User: What is the target, and where does the binder sit?

Reply: The target is an AcrR-family DNA-binding transcriptional regulator from Pseudonocardiaceae. The site is a mostly helical surface rich in acidic residues. All structures and binding effects described here are computed predictions, not measurements.

User: The target sequence is: MAGRRGDTRERIQRVALELFVEQGYEKTSLREIAERLGVTKAALYYHFRTKEDIVHSLVADLSAALDELLEWAGERPRAREEVLRRFAALVDQRFGPVMEFVQQNMPAMRELGLKHTLGEKLAELFQLICADDEDPATQLRARLALVALILGANPMFSSGRVAPPPRDVALEVALELAVPRRSGGSAT

The starting minibinder, 68 residues long, is: SLRSLAREKLRLSENAYREARRKGDERAARGARILIDMFKEVLRTGSPRKIRQALVAYYRFSRWLRSQ

Here is the predicted structure of the unmutated complex.
Amino acid sequence: MAGRRGDTRERIQRVALELFVEQGYEKTSLREIAERLGVTKAALYYHFRTKEDIVHSLVADLSAALDELLEWAGERPRAREEVLRRFAALVDQRFGPVMEFVQQNMPAMRELGLKHTLGEKLAELFQLICADDEDPATQLRARLALVALILGANPMFSSGRVAPPPRDVALEVALELAVPRRSGGSAT
Amino acid sequence: SLRSLAREKLRLSENAYREARRKGDERAARGARILIDMFKEVLRTGSPRKIRQALVAYYRFSRWLRSQ
């Protein structure tokens, strides 16, 4: 039960994204979104004038969440595990569905600008997750941890026959790659 | 790539500098100038260390701008 005005914007975004993924962007109308949400078309227009505006807002919100994570990570070079946990939560809730929509609709969008923005933020995260003085294998494991989180959520690699791994499994694998656990001397 | 990332941040920093100068905001202009210099150095050297330093500075500046 949410009665605040900011909650309405977020509910529109959620319902729109669900419909875009379920039935496709071109088949989804603003009226359908309003109906599913239980609001008038006028109330929806107060927040978004077009489907394109909803899409731009979803990408902008994802971009803002990535900016917050990048800022947090850039100030905390020793926080690799927490960066991975925060990124995993972002991926689980937002990144996969938004990126699937963007990929399906590249010709219908100004995708070069939007695609470049998200891709460059991910490249920045890859740079920030590693310390400059770590050995190459440790740097590679940190980057692979990020890839594992992204791949686990990406429908393209699921091909429809293999379900994406549970969120806790993908995070467990990522942490094993990037945050080595020291055992009690059995390595010799 | 590192070059395209640095070019984008340089472009954004140059925009921030011009906006700060237009507003007469000397502190923002100085901050943006520092970022411009840092990303130009990244482009000149291709250094992973320098791009990390520039990104940290960029996001600190961005947070500072939002808070004023």

The first trial makes the binder mutations E8R+R66Y. What happens?

Reply: E8, on helix 1, lies against the similarly charged target E120, while R66, on helix 3, has no lasting contact. The pair is expected to help greatly and gives the new working design. The binder shifts: R8 forms a salt bridge with target E120 and hydrogen-bonds to H116, while Y66 rests on target A60 and A64 and hydrogen-bonds to D61. Charge relief and ring packing could both contribute.

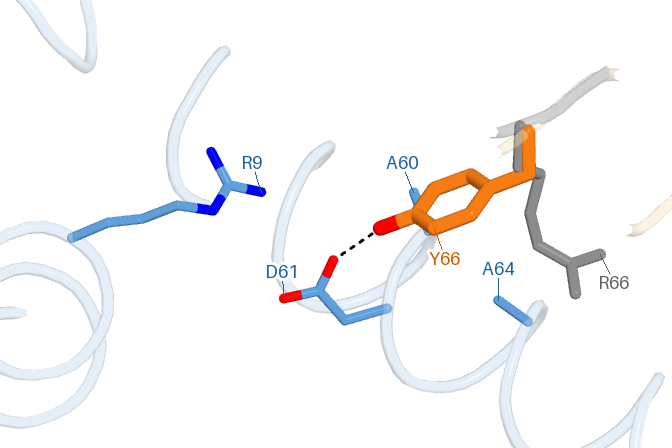
R66Y near target R9, A60, D61 and A64, with the old side chain gray, the new one orange and target residues blue. Throughout, dashed lines are the polar contacts of just the one model drawn; some don't hold up in repeat predictions, and the text doesn't count them.

User: What about L5Y+S62L?

Reply: L5 touches target E124, and S62 hydrogen-bonds to target D67. Together the mutations are expected to hurt badly, leaving no reliable placement for the binder. Leucine cannot make serine's hydrogen bond and tyrosine may crowd helix 1, so either could be responsible.

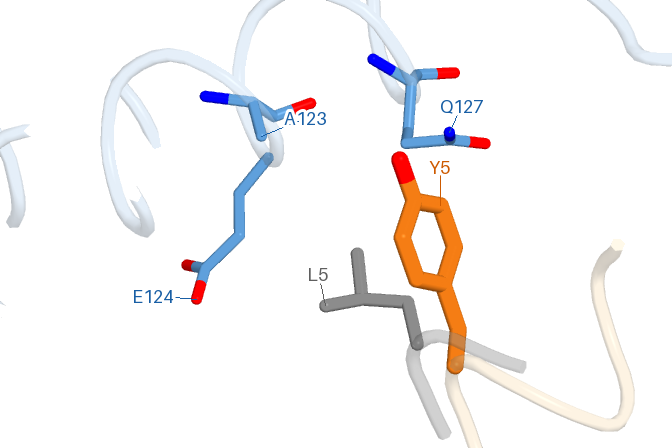
L5Y overlaid on the earlier pose, near target A123, E124 and Q127.

User: And R33K?

Reply: R33, on helix 2, has no steady partner on the target. Predicted binding is essentially unchanged, so R33 stays. Lysine finds no partner either, which probably explains the indifference, although binder R63 gains a salt bridge with target E68.

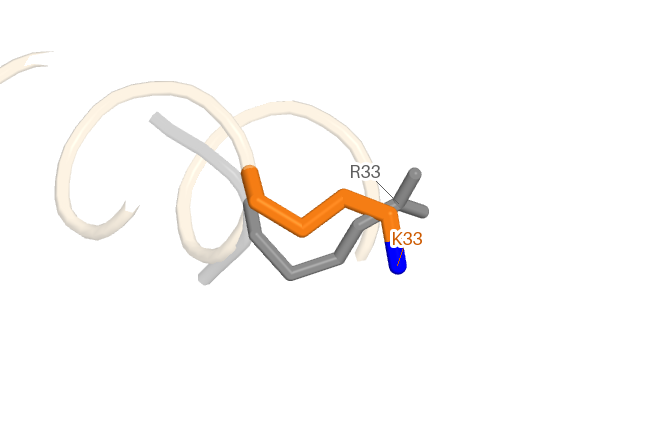
R33K, with no target residue near enough to draw.

User: How does V56I+Y66R fare?

Reply: V56 sits against target G74 and E75, and Y66 engages target A60, D61 and A64. This trial is expected to hurt severely, and the binder's position becomes uncertain. Losing the ring or crowding the close approach to the glycine might explain it.

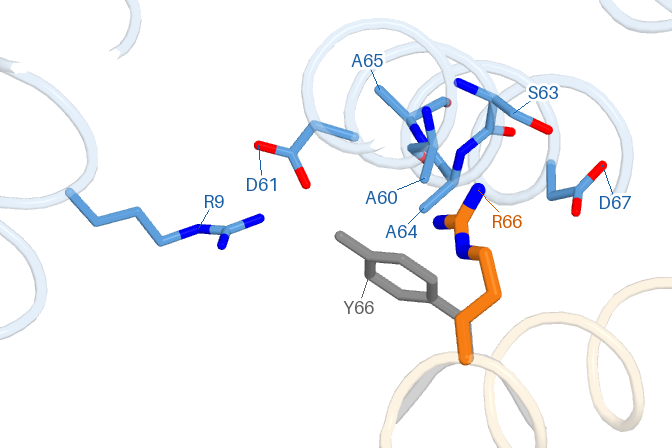
Y66R overlaid on the earlier pose, near target A60, D61 and A64.

User: What does Y59N do?

Reply: Y59, on helix 3, lies across target L70, E71 and E124 and hydrogen-bonds to E124. Asparagine is expected to hurt greatly. No dependable binding arrangement emerges, plausibly because the short amide can neither cover that surface nor reach the glutamate.

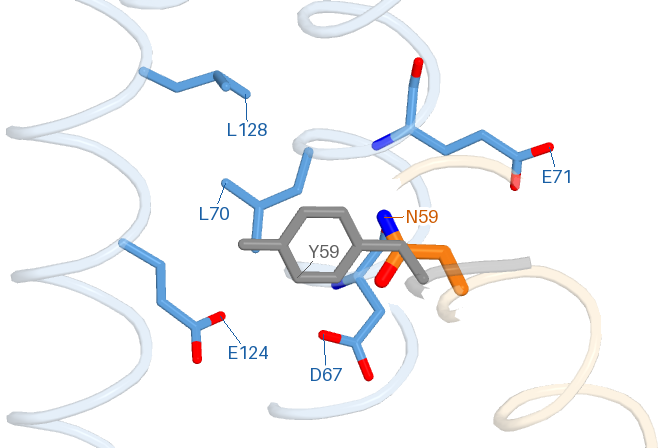
Y59N among target D67, L70, E71, E124 and L128.

User: What comes of L5R+S62H?

Reply: L5 leans on target E124, and the S62 hydroxyl bonds to target D67. Replacing them this way is expected to hurt a great deal, with no trustworthy pose. Arginine looks suited to an acidic surface, but either larger side chain may fit poorly.

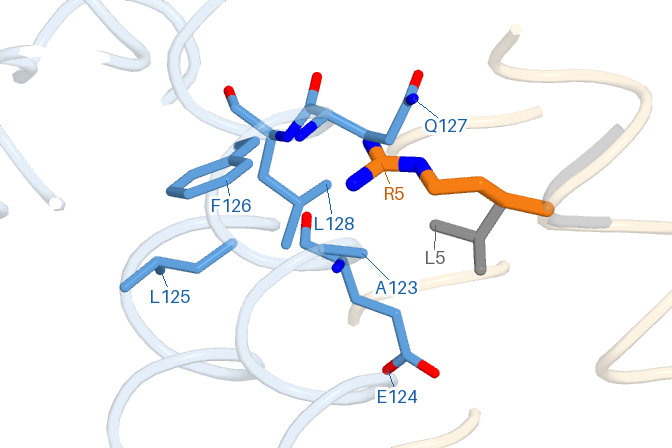
L5R overlaid on the earlier pose, near target E124, Q127 and L128.

User: And L12E?

Reply: L12, on helix 1, makes no persistent target contact. The mutation is expected to help, and it joins E8R+R66Y in the working design. E12 sits near the like charges of target E120 and E124. Binder R8 loses its salt bridge with target E120, while binder R63 gains one with target E68. These contacts do not readily explain the gain, since that new bridge also appears with R33K.

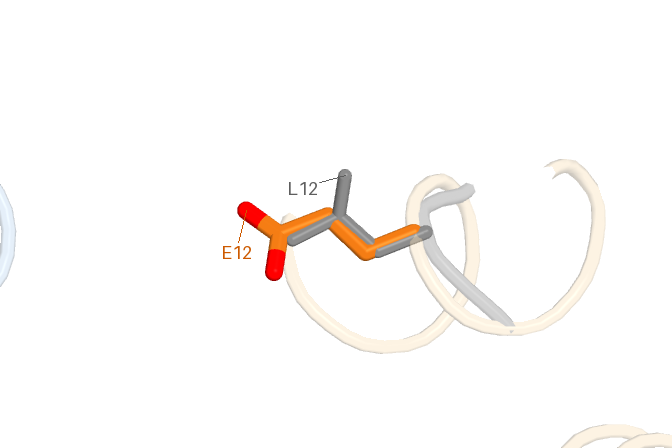
L12E, with no target residue near enough to draw.

User: What is the effect of R63H?

Reply: R63, on helix 3, lies along target D67 and E68 and forms salt bridges with E68 and E71. Histidine is expected to hurt sharply, and the binder has no well-defined placement. Shorter and mostly uncharged, histidine probably cannot replace those bridges.

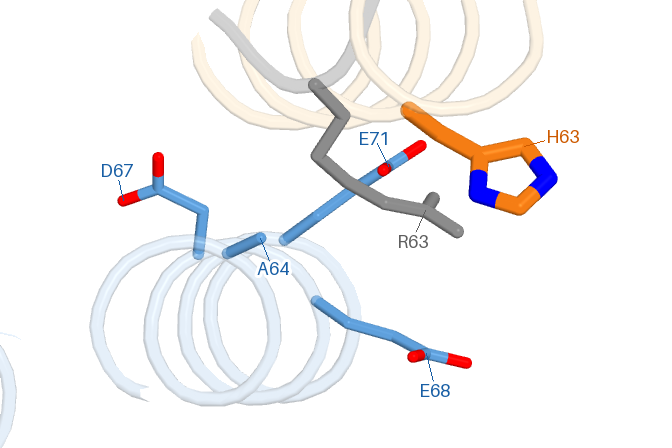
R63H overlaid on the earlier pose, near target A64, D67, E68 and E71.

User: What about Y66R alone?

Reply: Y66 covers target A60, D61 and A64 and hydrogen-bonds to D61. Restoring arginine is expected to hurt greatly. The binder shifts, and R66 only grazes target E68. Binder R8 regains its bridge to target E120, but binder R52, V56 and R60 lose interactions with target A73, E75 and E71, respectively. This isolates the tyrosine's value, and suggests that the alanine patch suits a ring better than a charge.

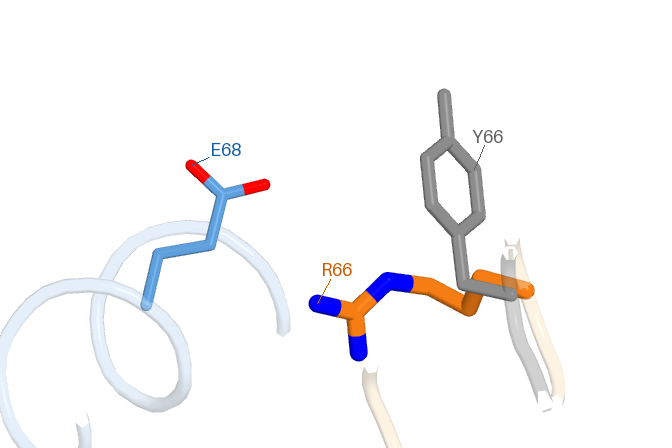
Y66R near target E68, with the old binder overlaid on the new pose.

User: And Y59F?

Reply: Y59 contacts target L70 and E71 and hydrogen-bonds to E124. Phenylalanine is expected to hurt badly, with no convincing pose. Only the hydroxyl is removed, so its bond to the glutamate appears to be central.

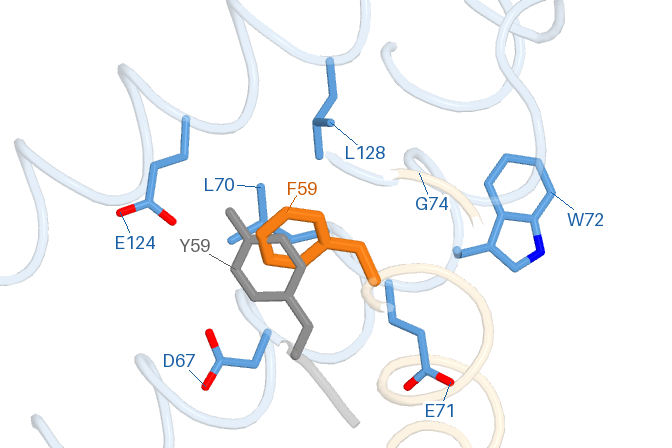
Y59F overlaid on the earlier pose, near target L70, E71 and E124.

User: How about S62L+Y66F?

Reply: S62 hydrogen-bonds to target D67, and Y66 to target D61 beside the alanine patch. The combination is expected to hurt heavily, leaving the binding geometry unresolved. Both hydroxyls disappear and position 62 gains bulk, but the trial cannot separate these possible causes.

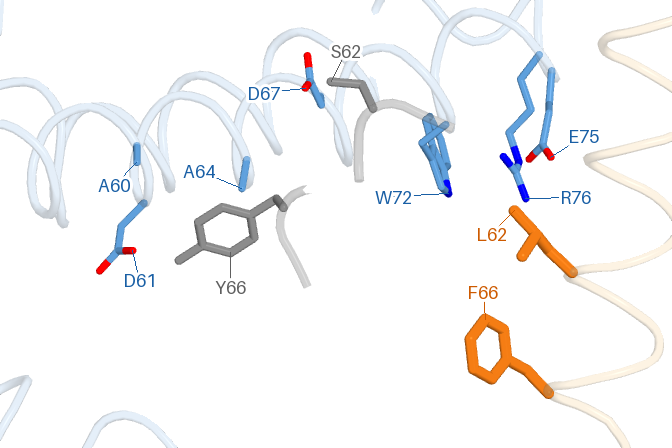
S62L+Y66F overlaid on the earlier pose, with target A60, D61, A64 and D67.

User: What happens with Y59M?

Reply: Y59 spans target L70, E71 and E124, bonding to the last. Methionine is expected to hurt greatly and yields no credible placement. A flexible hydrophobic chain apparently cannot stand in for a ring that presents a hydroxyl.

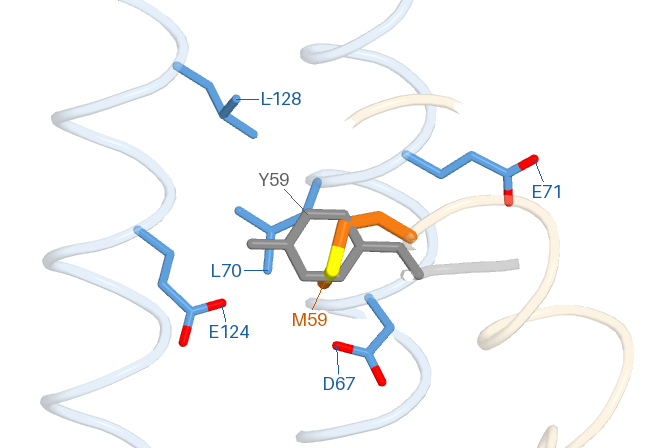
Y59M overlaid on the earlier pose, near target L70, E71 and E124.

User: And V56Y+Y59A?

Reply: V56 meets target G74 and E75, a helical turn from where Y59 meets target L70, E71 and E124. The pair is expected to hurt severely, and no clear pose remains. Losing Y59 could be enough, so this says little about tyrosine at 56.

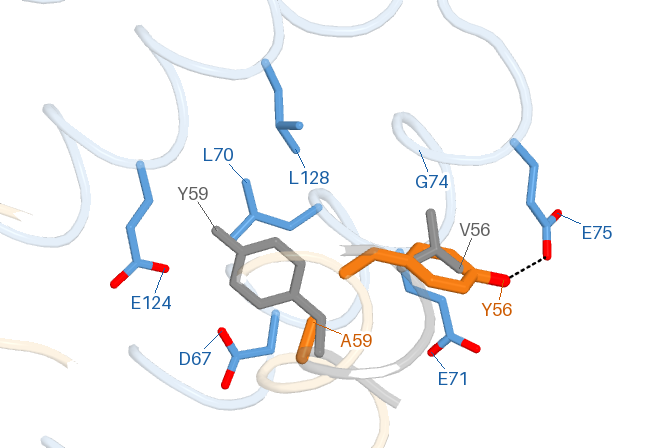
V56Y+Y59A near target L70, E71, G74, E75 and E124.

User: What does L2F+R60P do?

Reply: L2 touches target D132 in a loop, and R60 forms salt bridges with target E71 and E75. These mutations are expected to hurt a great deal, and the binder cannot be placed reliably. Proline removes the charge and likely distorts helix 3, though phenylalanine may contribute too.

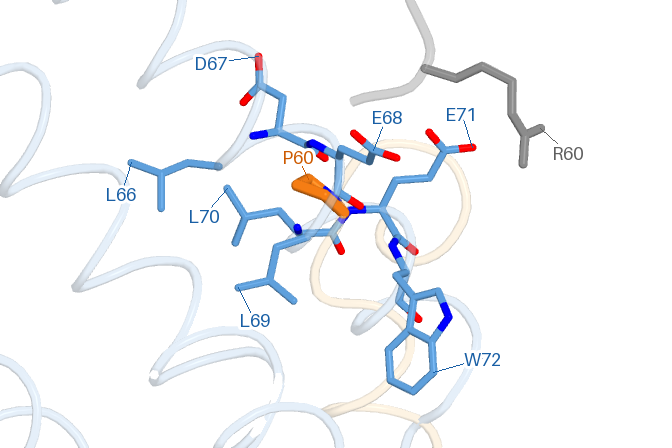
R60P overlaid on the earlier pose, near target D67, E68, L70 and E71.

User: What about V56N+Y66V?

Reply: V56 rests on target G74 and E75, and Y66 on target A60, D61 and A64. This trial is expected to hurt badly, with the pose again uncertain. Valine lacks the tyrosine's reach and hydroxyl, and asparagine may be too polar for its spot.

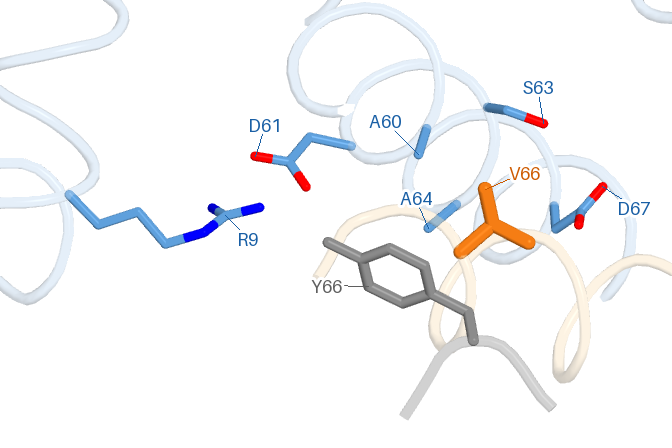
Y66V overlaid on the earlier pose, near target A60, D61 and A64.

User: Which design comes out best?

Reply: The working design carrying E8R+L12E+R66Y is expected to bind far better than the start, and its interface is modelled with confidence.

Its sequence is: SLRSLARRKLRESENAYREARRKGDERAARGARILIDMFKEVLRTGSPRKIRQALVAYYRFSRWLYSQ

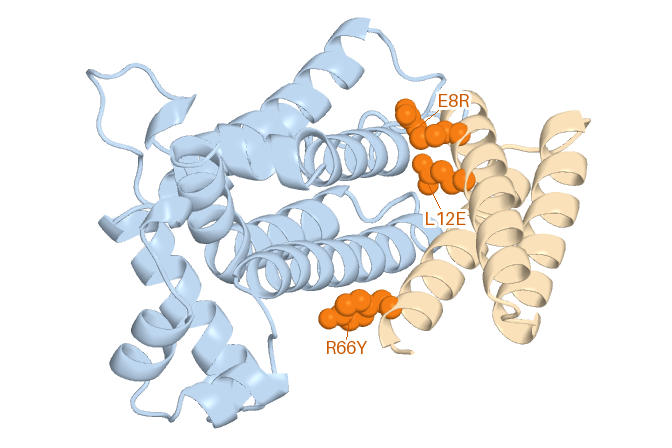
The final complex, with the target pale blue, the binder pale orange and the side chains changed by E8R+L12E+R66Y as orange spheres.

User: What does this target want from a binder?

Reply: The predictions favor tyrosines and arginines along helix 3. Single mutations give the clearest support to binder Y59, whose hydroxyl reaches target E124; binder Y66, which covers target A60 and A64 and bonds to D61; and binder R63, whose long, charged side chain pairs with target E68 and E71.

Other preferences rest on contacts or paired mutations. Binder R60 bridges to target E71 and E75, and binder R52 bonds to the target backbone at A73, G74 and L128. A small polar residue at binder position 62 seems to suit target D67, and a compact nonpolar one at 56 fits against target G74. From helix 1, binder L5 and K9 meet target E124, and binder E12 is favored for unclear reasons.

The predictions argue against removing the hydroxyl at 59, trading the ring at 66 for arginine, or putting histidine at 63. More tentatively, they also disfavor bulk at 62 and proline within helix 3.